# Mutations at the interface of a minibinder and an Ornithobacterium rhinotracheale lipocalin

The target is a lipocalin family protein from *Ornithobacterium rhinotracheale*, and the sequence used here may represent one domain of it. The binding site lies mostly on β-strands and partly on the adjoining loops, with a mixture of aromatic, aliphatic and polar side chains.

Target sequence: MKFSFKPIFSLALGLVFLHSCGENEDPHNIDRGALYGNWKVISALKNNDSLSLGACTPTMSFNKKKFYKFTYWDENDSLCIKPQEISGKFKLRENKLLTQKNDSADWVENPVAYITKQNMDIHLIQNDSLDQPQNFHLKLEKLN

Starting minibinder (74 residues): MSSSGGPETMKEAVLGIQAADGLRALRRRRARTDDPEVRRIIDRAAREILSEDDPARKYEAYLRAAEALERVEQ

Backbone model:
Amino acid sequence: MKFSFKPIFSLALGLVFLHSCGENEDPHNIDRGALYGNWKVISALKNNDSLSLGACTPTMSFNKKKFYKFTYWDENDSLCIKPQEISGKFKLRENKLLTQKNDSADWVENPVAYITKQNMDIHLIQNDSLDQPQNFHLKLEKLN
Amino acid sequence: MSSSGGPETMKEAVLGIQAADGLRALRRRRARTDDPEVRRIIDRAAREILSEDDPARKYEAYLRAAEALERVEQ
């Protein structure tokens, strides 16, 4: 039995587990600091089919108080007439952007392929009215 | 829409983007035709989409218009 040095071994295992649990503490494709600020949607795909974004570019913002806002527009003859805002809390865990509509709601996972100082790539998977999974793929570009 | 299985807030934004894309396509189609029934269907759809606050209901209004246009133009 390896019981005689279990305290030292357990400490070493604990350190290994902490480093293993921190495998995503610094994902090389995720610049955590770059997330904060404002982003515009430059590409939106539904199941790999492109959606037109029109003249009124949808935007996302993420602040240091851990709130997000996603804005899209009603358009009338290329005029941006009515903003539609969706907001909630967020946190970034590994390669996932977790969002929560309010304190009572479950956290929803949104896979993130990358975050750089200039660009971000997010996947949203949701079921349609026939309970079929739909993949929405957004590419965003950093605003100032 | 009312599904809790996907990212609710991001889903709503994407459905809104789809509805806006659909309305733009309908308006381009309206500009290319003199058919008064096609124009009425598109004008009704535009009013329904723009008056609705729920992104899923906006997208449903677009789909109803697309279906109605298919029947008229067959």

All structures and binding effects below are computational predictions that only experiments could confirm. Each design is made from, and compared with, the baseline, meaning the best design up to that point.

## Helix 1 and the target's strands

The first design mutates binder Lys11, which rests against target Gln126, to Gly. The modelled interaction gets much stronger, and this design becomes the baseline. Gly11 only grazes target Leu124, Gln126 and Phe136, but binder Thr9 and the backbone of binder Glu12 now hydrogen-bond to Gln126. Removing the long side chain probably lets this end of helix 1 settle against the strands.

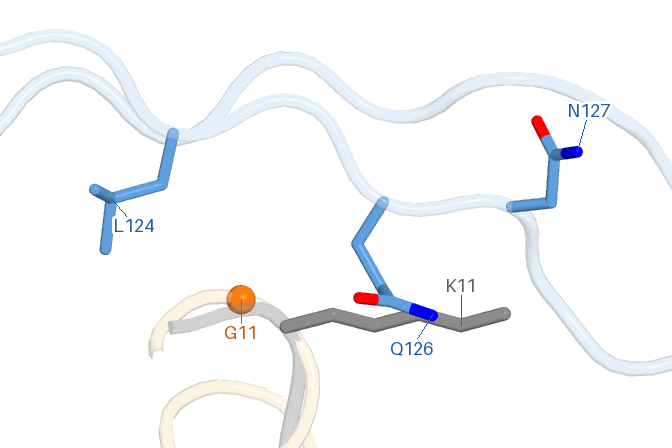
Binder Lys11 to Gly, with the old side chain in gray, the new residue in orange and target Leu124, Gln126 and Asn127 in blue. Dashes in these pictures mark polar contacts in a single prediction; a bond that most other predictions lack is treated as absent in the text.

Binder Ala13, whose methyl group meets target Phe70 and Tyr72, is next changed to Ile. The result is a large predicted loss, so alanine stays. Ile13 contacts target Phe70 and Ile86, and the binder shifts position, suggesting that a branched side chain does not fit the original space.

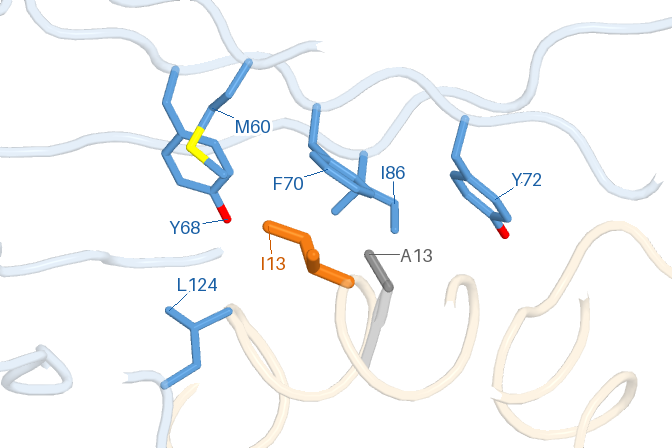
Binder Ala13 to Ile, near target Phe70, Tyr72 and Ile86.

Another design combines Glu12 to Met with Ile17 to Leu. Binder Glu12 touches target Gln126, while Ile17 lies against target Pro58, Phe70 and Tyr72. The pair is predicted to be tolerated, without displacing the baseline. Met12 keeps the backbone hydrogen bond to Gln126, which does not require a glutamate side chain, and the similarly sized Leu17 still reaches Pro58 and Tyr72.

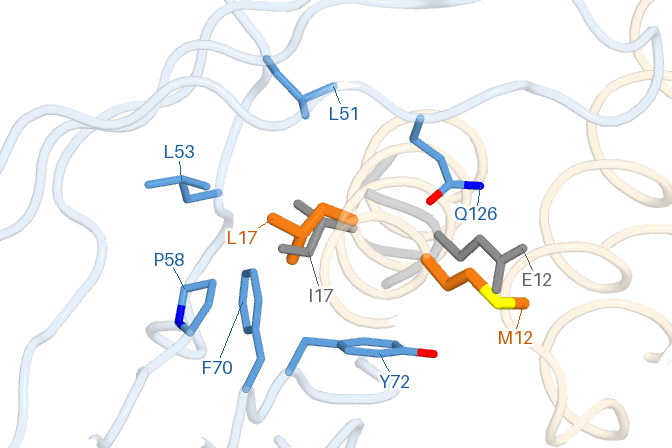
Binder Glu12 to Met and Ile17 to Leu, with target Pro58, Phe70, Tyr72 and Gln126.

Binder Glu12 to Gln, beside target Gln126, is then paired with Lys58 to Tyr, which replaces a helix 3 residue salt-bridged to target Asp74. This design is expected to be a much weaker binder and is set aside. Gln12 preserves the contacts with Gln126, whereas Tyr58 finds no stable partner. The lost salt bridge is a plausible cause, although neither mutation is tested alone.

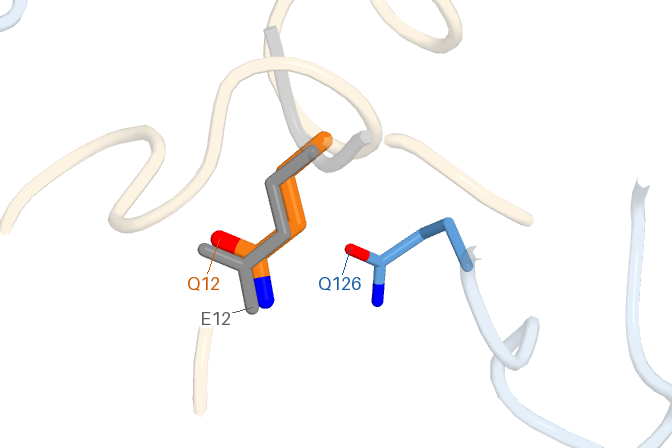
Binder Glu12 to Gln, beside target Gln126.

Ile17 to Phe places an aromatic ring where the binder meets target Pro58, Phe70 and Tyr72. The modelled interaction gets much weaker, and isoleucine is retained. Phe17 reaches target Leu53 but leaves Tyr72, and the backbone hydrogen bond from binder Glu12 to target Gln126 disappears. The ring may be too bulky for the helix to sit as before.

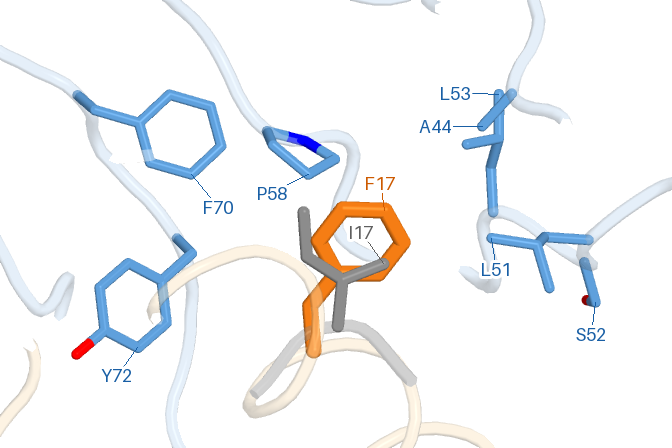
Binder Ile17 to Phe, among target Leu53, Pro58, Phe70 and Tyr72.

## The N-terminal loop and adjoining surfaces

The next mutations are Thr9 to Glu and Val14 to Ala. Binder Thr9, in the loop before helix 1, hydrogen-bonds to target Gln126, and Val14 contacts target Phe70 and Phe136. Together they give a predicted gain, and both enter the baseline. Glu9 hydrogen-bonds to the backbone of target Lys101 and touches target Val108, Ala14 retains Phe136, and the backbone of binder Met10 gains a hydrogen bond to target Tyr68. The start of the helix may be better seated, but the credit cannot be assigned to either mutation.

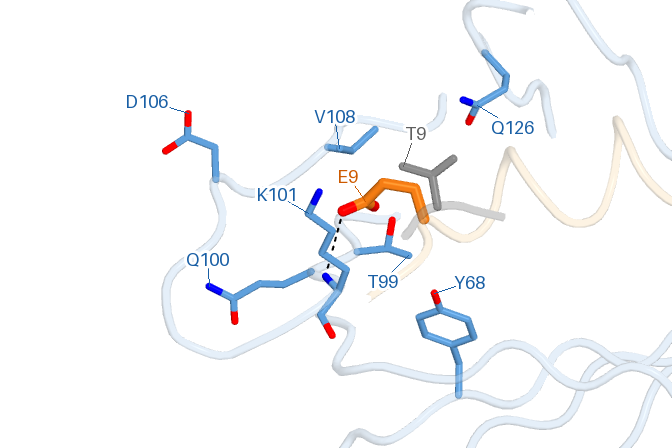
Binder Thr9 to Glu, with target Tyr68, Lys101, Val108 and Gln126.

Binder Glu9 to Gly removes the side chain that now reaches target Lys101 and Val108. The modelled interaction is essentially unchanged, and Glu9 stays. Gly9 makes only glancing contacts, while binder Glu8 forms a salt bridge with Lys101. The glutamate at position 9 thus seems dispensable, perhaps because its neighbor can compensate.

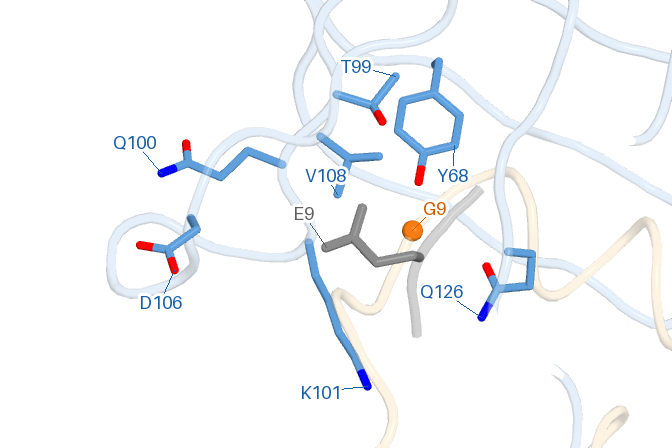
Binder Glu9 to Gly, with target Tyr68, Lys101 and Val108.

The same Glu9 is changed to Asp, along with Leu50 to Met in binder helix 2, where leucine touches target Asp74 and Asn76. This combination is predicted to be damaging and is not kept. Asp9 hydrogen-bonds to target Tyr68, Thr99 and the Gln100 backbone, and Met50 keeps the partners of leucine. These contacts do not readily explain the loss.

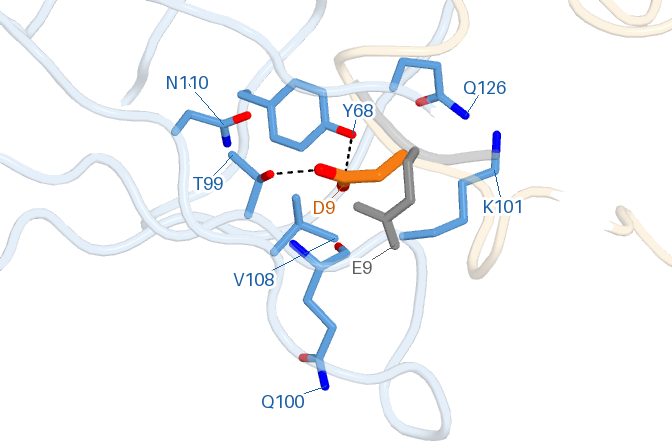
Binder Glu9 to Asp, near target Tyr68, Thr99 and Gln100.

On helix 1, binder Leu15 lies against target Gln126, Asp128 and Phe136, and is mutated to Phe. No appreciable change in binding is predicted, so the baseline stands. The ring additionally reaches target Asn127 and Gln134, but these polar neighbors may offer little to a larger hydrophobic group.

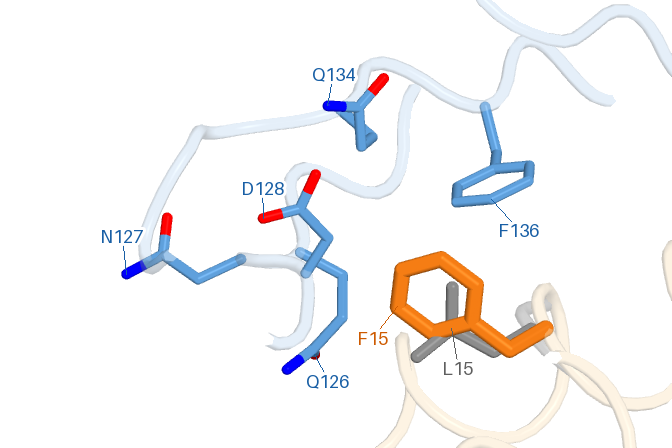
Binder Leu15 to Phe, with target Gln126, Asn127, Asp128, Gln134 and Phe136.

Glu8 to His and Arg24 to Ala come together. Binder Glu8 touches target Ile86, while Arg24, farther along helix 1, hydrogen-bonds to target Ser52, contacts Gly54 and forms a salt bridge with Glu75. The mutations are predicted to be tolerated but are not carried forward. His8 still meets Ile86, and Ala24 has no lasting contact. The arginine's interactions may be worth less than they appear, as is common for polar contacts that compete with water.

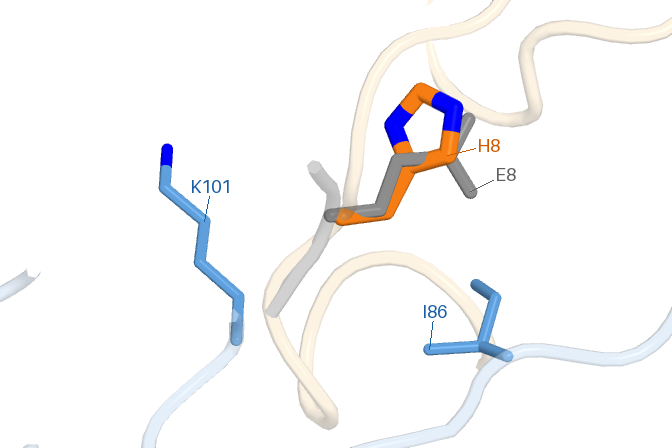
Binder Glu8 to His, near target Ile86 and Lys101.

Binder Pro7, which leans on target Lys101 and Asn102, is replaced by Ala. This design is expected to bind about as well as the baseline, which keeps its proline. Ala7 only brushes Lys101, so the proline's contacts probably contribute little.

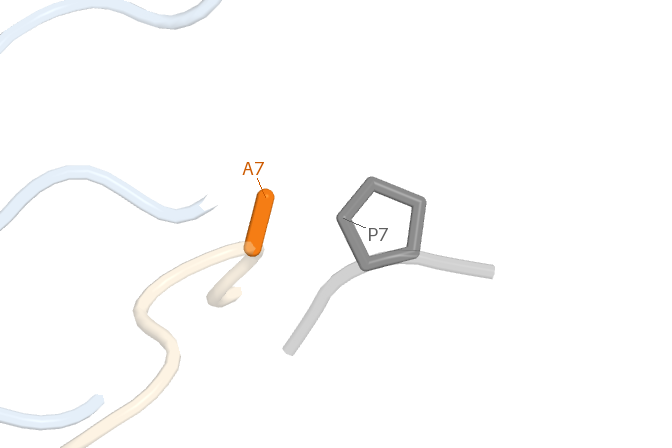
Binder Pro7 to Ala, with the old binder laid onto the new pose and no target residue close enough to be drawn.

Glu8 to Pro, beside target Ile86, is combined with Glu52 to Val, at a position in the binder loop after helix 2 that has no consistent target contact. The design is expected to be a stronger binder and becomes the baseline. Pro8 stays on Ile86, Val52 lightly touches target Gln84, and binder Asp53 gains a hydrogen bond to Gln84. A stiffer N-terminal loop or a better placed Asp53 could be responsible, and the effects are not separated.

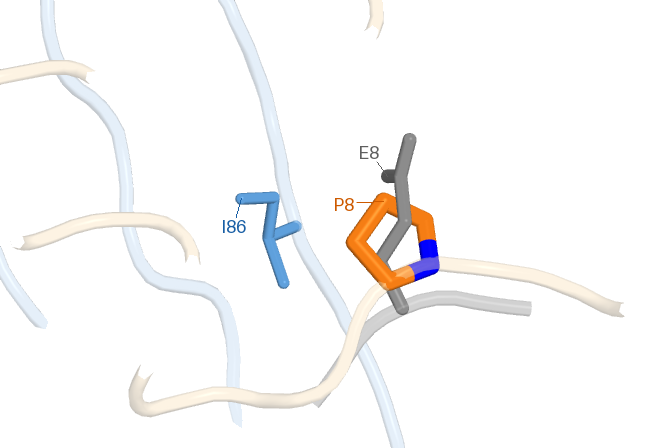
Binder Glu8 to Pro, beside target Ile86.

## The helical face and its polar rim

Binder Glu12, whose backbone hydrogen-bonds to target Gln126, is mutated to Pro, and binder Leu50, which touches target Asp74, to His. The predicted loss is large, and neither mutation is kept. The binder cannot be placed reliably, so its new contacts are unknown. Proline lacks an amide hydrogen and could disturb the helix or its bond to Gln126, though His50 may also contribute.

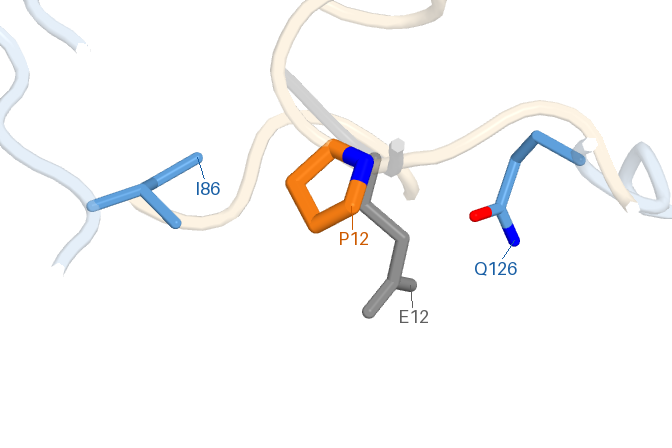
Binder Glu12 to Pro, laid onto the earlier design's pose, with target Ile86 and Gln126.

Ala13 to Ile, facing target Phe70 and Tyr72, returns together with binder Val52 to Thr, at the edge of target Gln84. The modelled interaction gets much weaker, leaving the baseline as it is. Ile13 contacts target Phe70, Ile86 and Leu124 in a shifted pose, and Thr52 has no steady partner. The displacement echoes the earlier Ile13 design and points to crowding there.

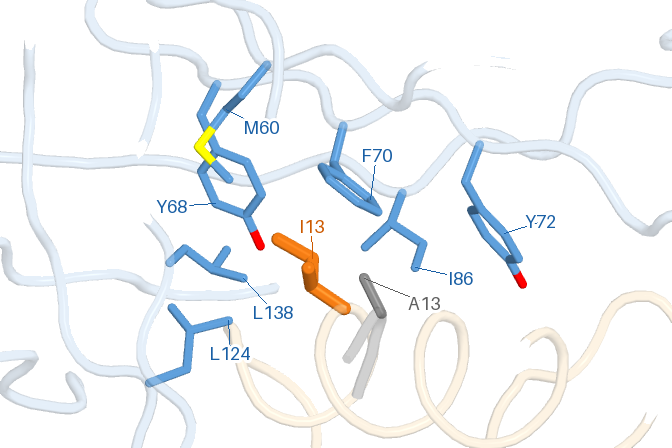
Binder Ala13 to Ile, with target Phe70, Tyr72, Ile86 and Leu124.

Another design carries Gln18 to Tyr and Pro55 to Lys. Binder Gln18 hydrogen-bonds to target Lys46 and touches Leu51, while binder Pro55, in helix 3, rests on target Tyr72 and Ile86. The pair is predicted to be strongly damaging and is dropped. Tyr18 trades Lys46 for hydrogen bonds to the backbones of target Leu45 and His137, and Lys55 leaves Ile86 and pairs with target Asp74. The new polar contacts apparently fail to make up for the original fit at one or both positions.

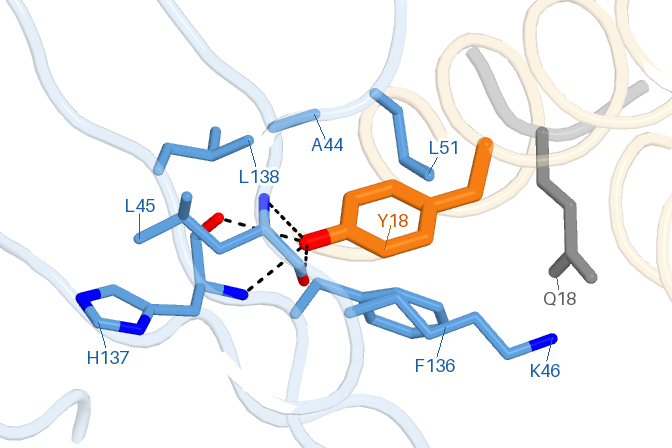
Binder Gln18 to Tyr, near target Leu45, Lys46, Leu51 and His137.

Binder Ala13, still against target Phe70 and Tyr72, is now changed to Ile alone on the current baseline. A large predicted loss follows, and alanine remains. The binder moves again, with Ile13 meeting target Met60, Phe70 and Leu124, and binder Pro7 and Pro8 losing their former contacts. Isoleucine here is therefore sufficient to disrupt the modelled complex without Thr52.

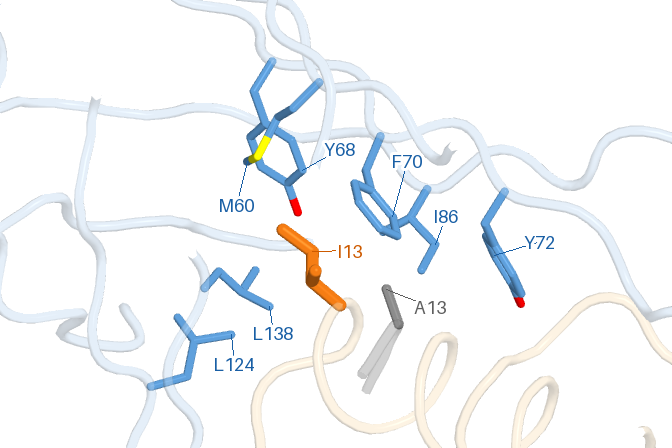
Binder Ala13 to Ile, among target Met60, Phe70, Tyr72 and Leu124.

Glu9 to Arg and Glu12 to Arg reverse the binder's charges next to target Lys101 and Gln126, respectively. The design is expected to be a much weaker binder and is not adopted. Arg9 moves to target Val108, while Arg12 keeps the contacts with Gln126. The contacts offer no clear explanation, although added positive charge may be unfavorable near Lys101 or at the start of a helix.

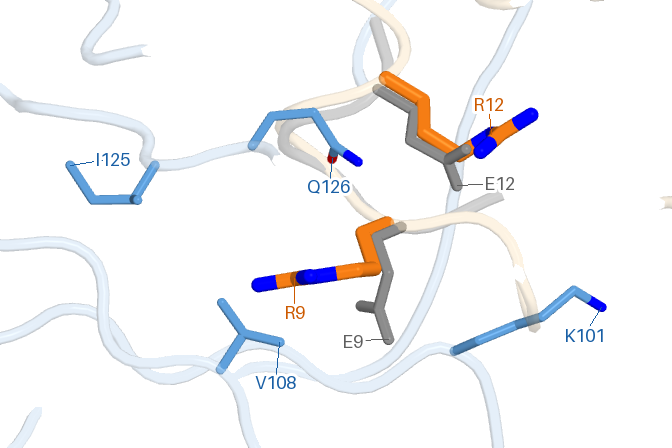
Binder Glu9 to Arg and Glu12 to Arg, with target Lys101, Val108 and Gln126.

Asp21 to Lys is paired with Asp53 to Ser. Binder Asp21 hydrogen-bonds to the backbone of target Ser52, and binder Asp53 forms a salt bridge with target Lys82 and a hydrogen bond with Gln84. The modelled interaction gets weaker, so both aspartates stay. Lys21 lies against target Leu51, and Ser53 scarcely reaches Gln84. Losing the interactions of either carboxylate could account for the decline.

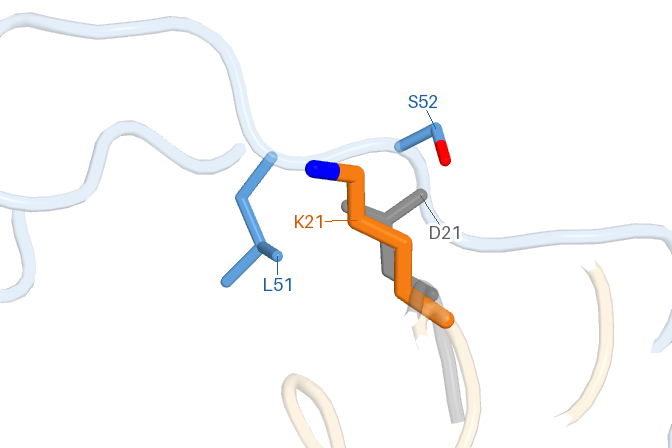
Binder Asp21 to Lys, beside target Leu51 and Ser52.

Gly16 to Ala adds a methyl group where binder helix 1 just skims target Tyr72. The mutation is predicted to be highly damaging, and glycine is kept. Ala16 now sits against Tyr72, while binder Pro7 loses target Lys101 and Asn102 and binder Pro8 loses target Ile86. Even a methyl group may be enough to alter how the helix lies over the ring.

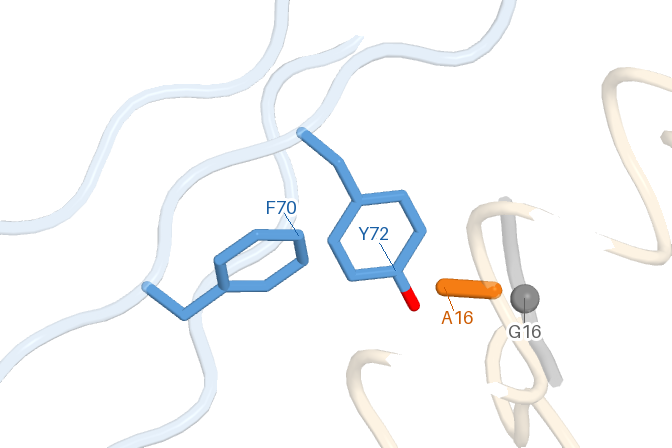
Binder Gly16 to Ala, with target Phe70 and Tyr72.

## The interface as a whole

The best design carries Glu8 to Pro, Thr9 to Glu, Lys11 to Gly, Val14 to Ala and Glu52 to Val. Its interface is modelled with confidence, and it is expected to be a much stronger binder than the starting design.

Final minibinder: MSSSGGPPEMGEAALGIQAADGLRALRRRRARTDDPEVRRIIDRAAREILSVDDPARKYEAYLRAAEALERVEQ

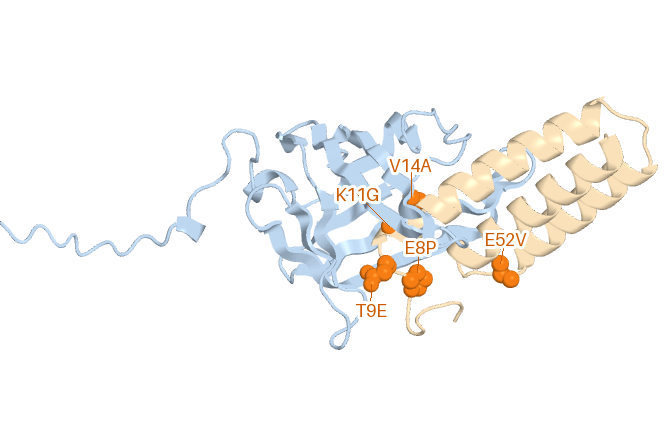
The whole final complex, with the target in pale blue, the binder in pale orange and the side chains that differ from the start as orange spheres.

The predictions favor a helix that lies close to the target's strands, with small binder residues at Gly11, Ala13 and Gly16. Ala14 fits this pattern, although it is tested only as part of a pair. Hydrophobic side chains flank these positions. Binder Met10, which is never varied, sits among target Met60, Phe62, Tyr68, Phe70 and Leu97, and binder position 17 suits Ile or Leu against target Pro58 and Tyr72.

Around this center, the favored designs keep binder Gln18 with target Lys46, binder Asp21 with target Ser52, binder Asp53 with target Lys82 and Gln84, binder Pro55 with target Tyr72, and binder Lys58 with target Asp74. The evidence for each comes from paired mutations. Binder positions 7, 15 and 24 appear more permissive.

The predictions argue against enlarging binder residues 13 and 16 or placing Phe at 17 and, less certainly, against proline at 12 or arginines at both 9 and 12. On this target, they favor a close fit of helix 1 over the extra contacts that larger side chains can make.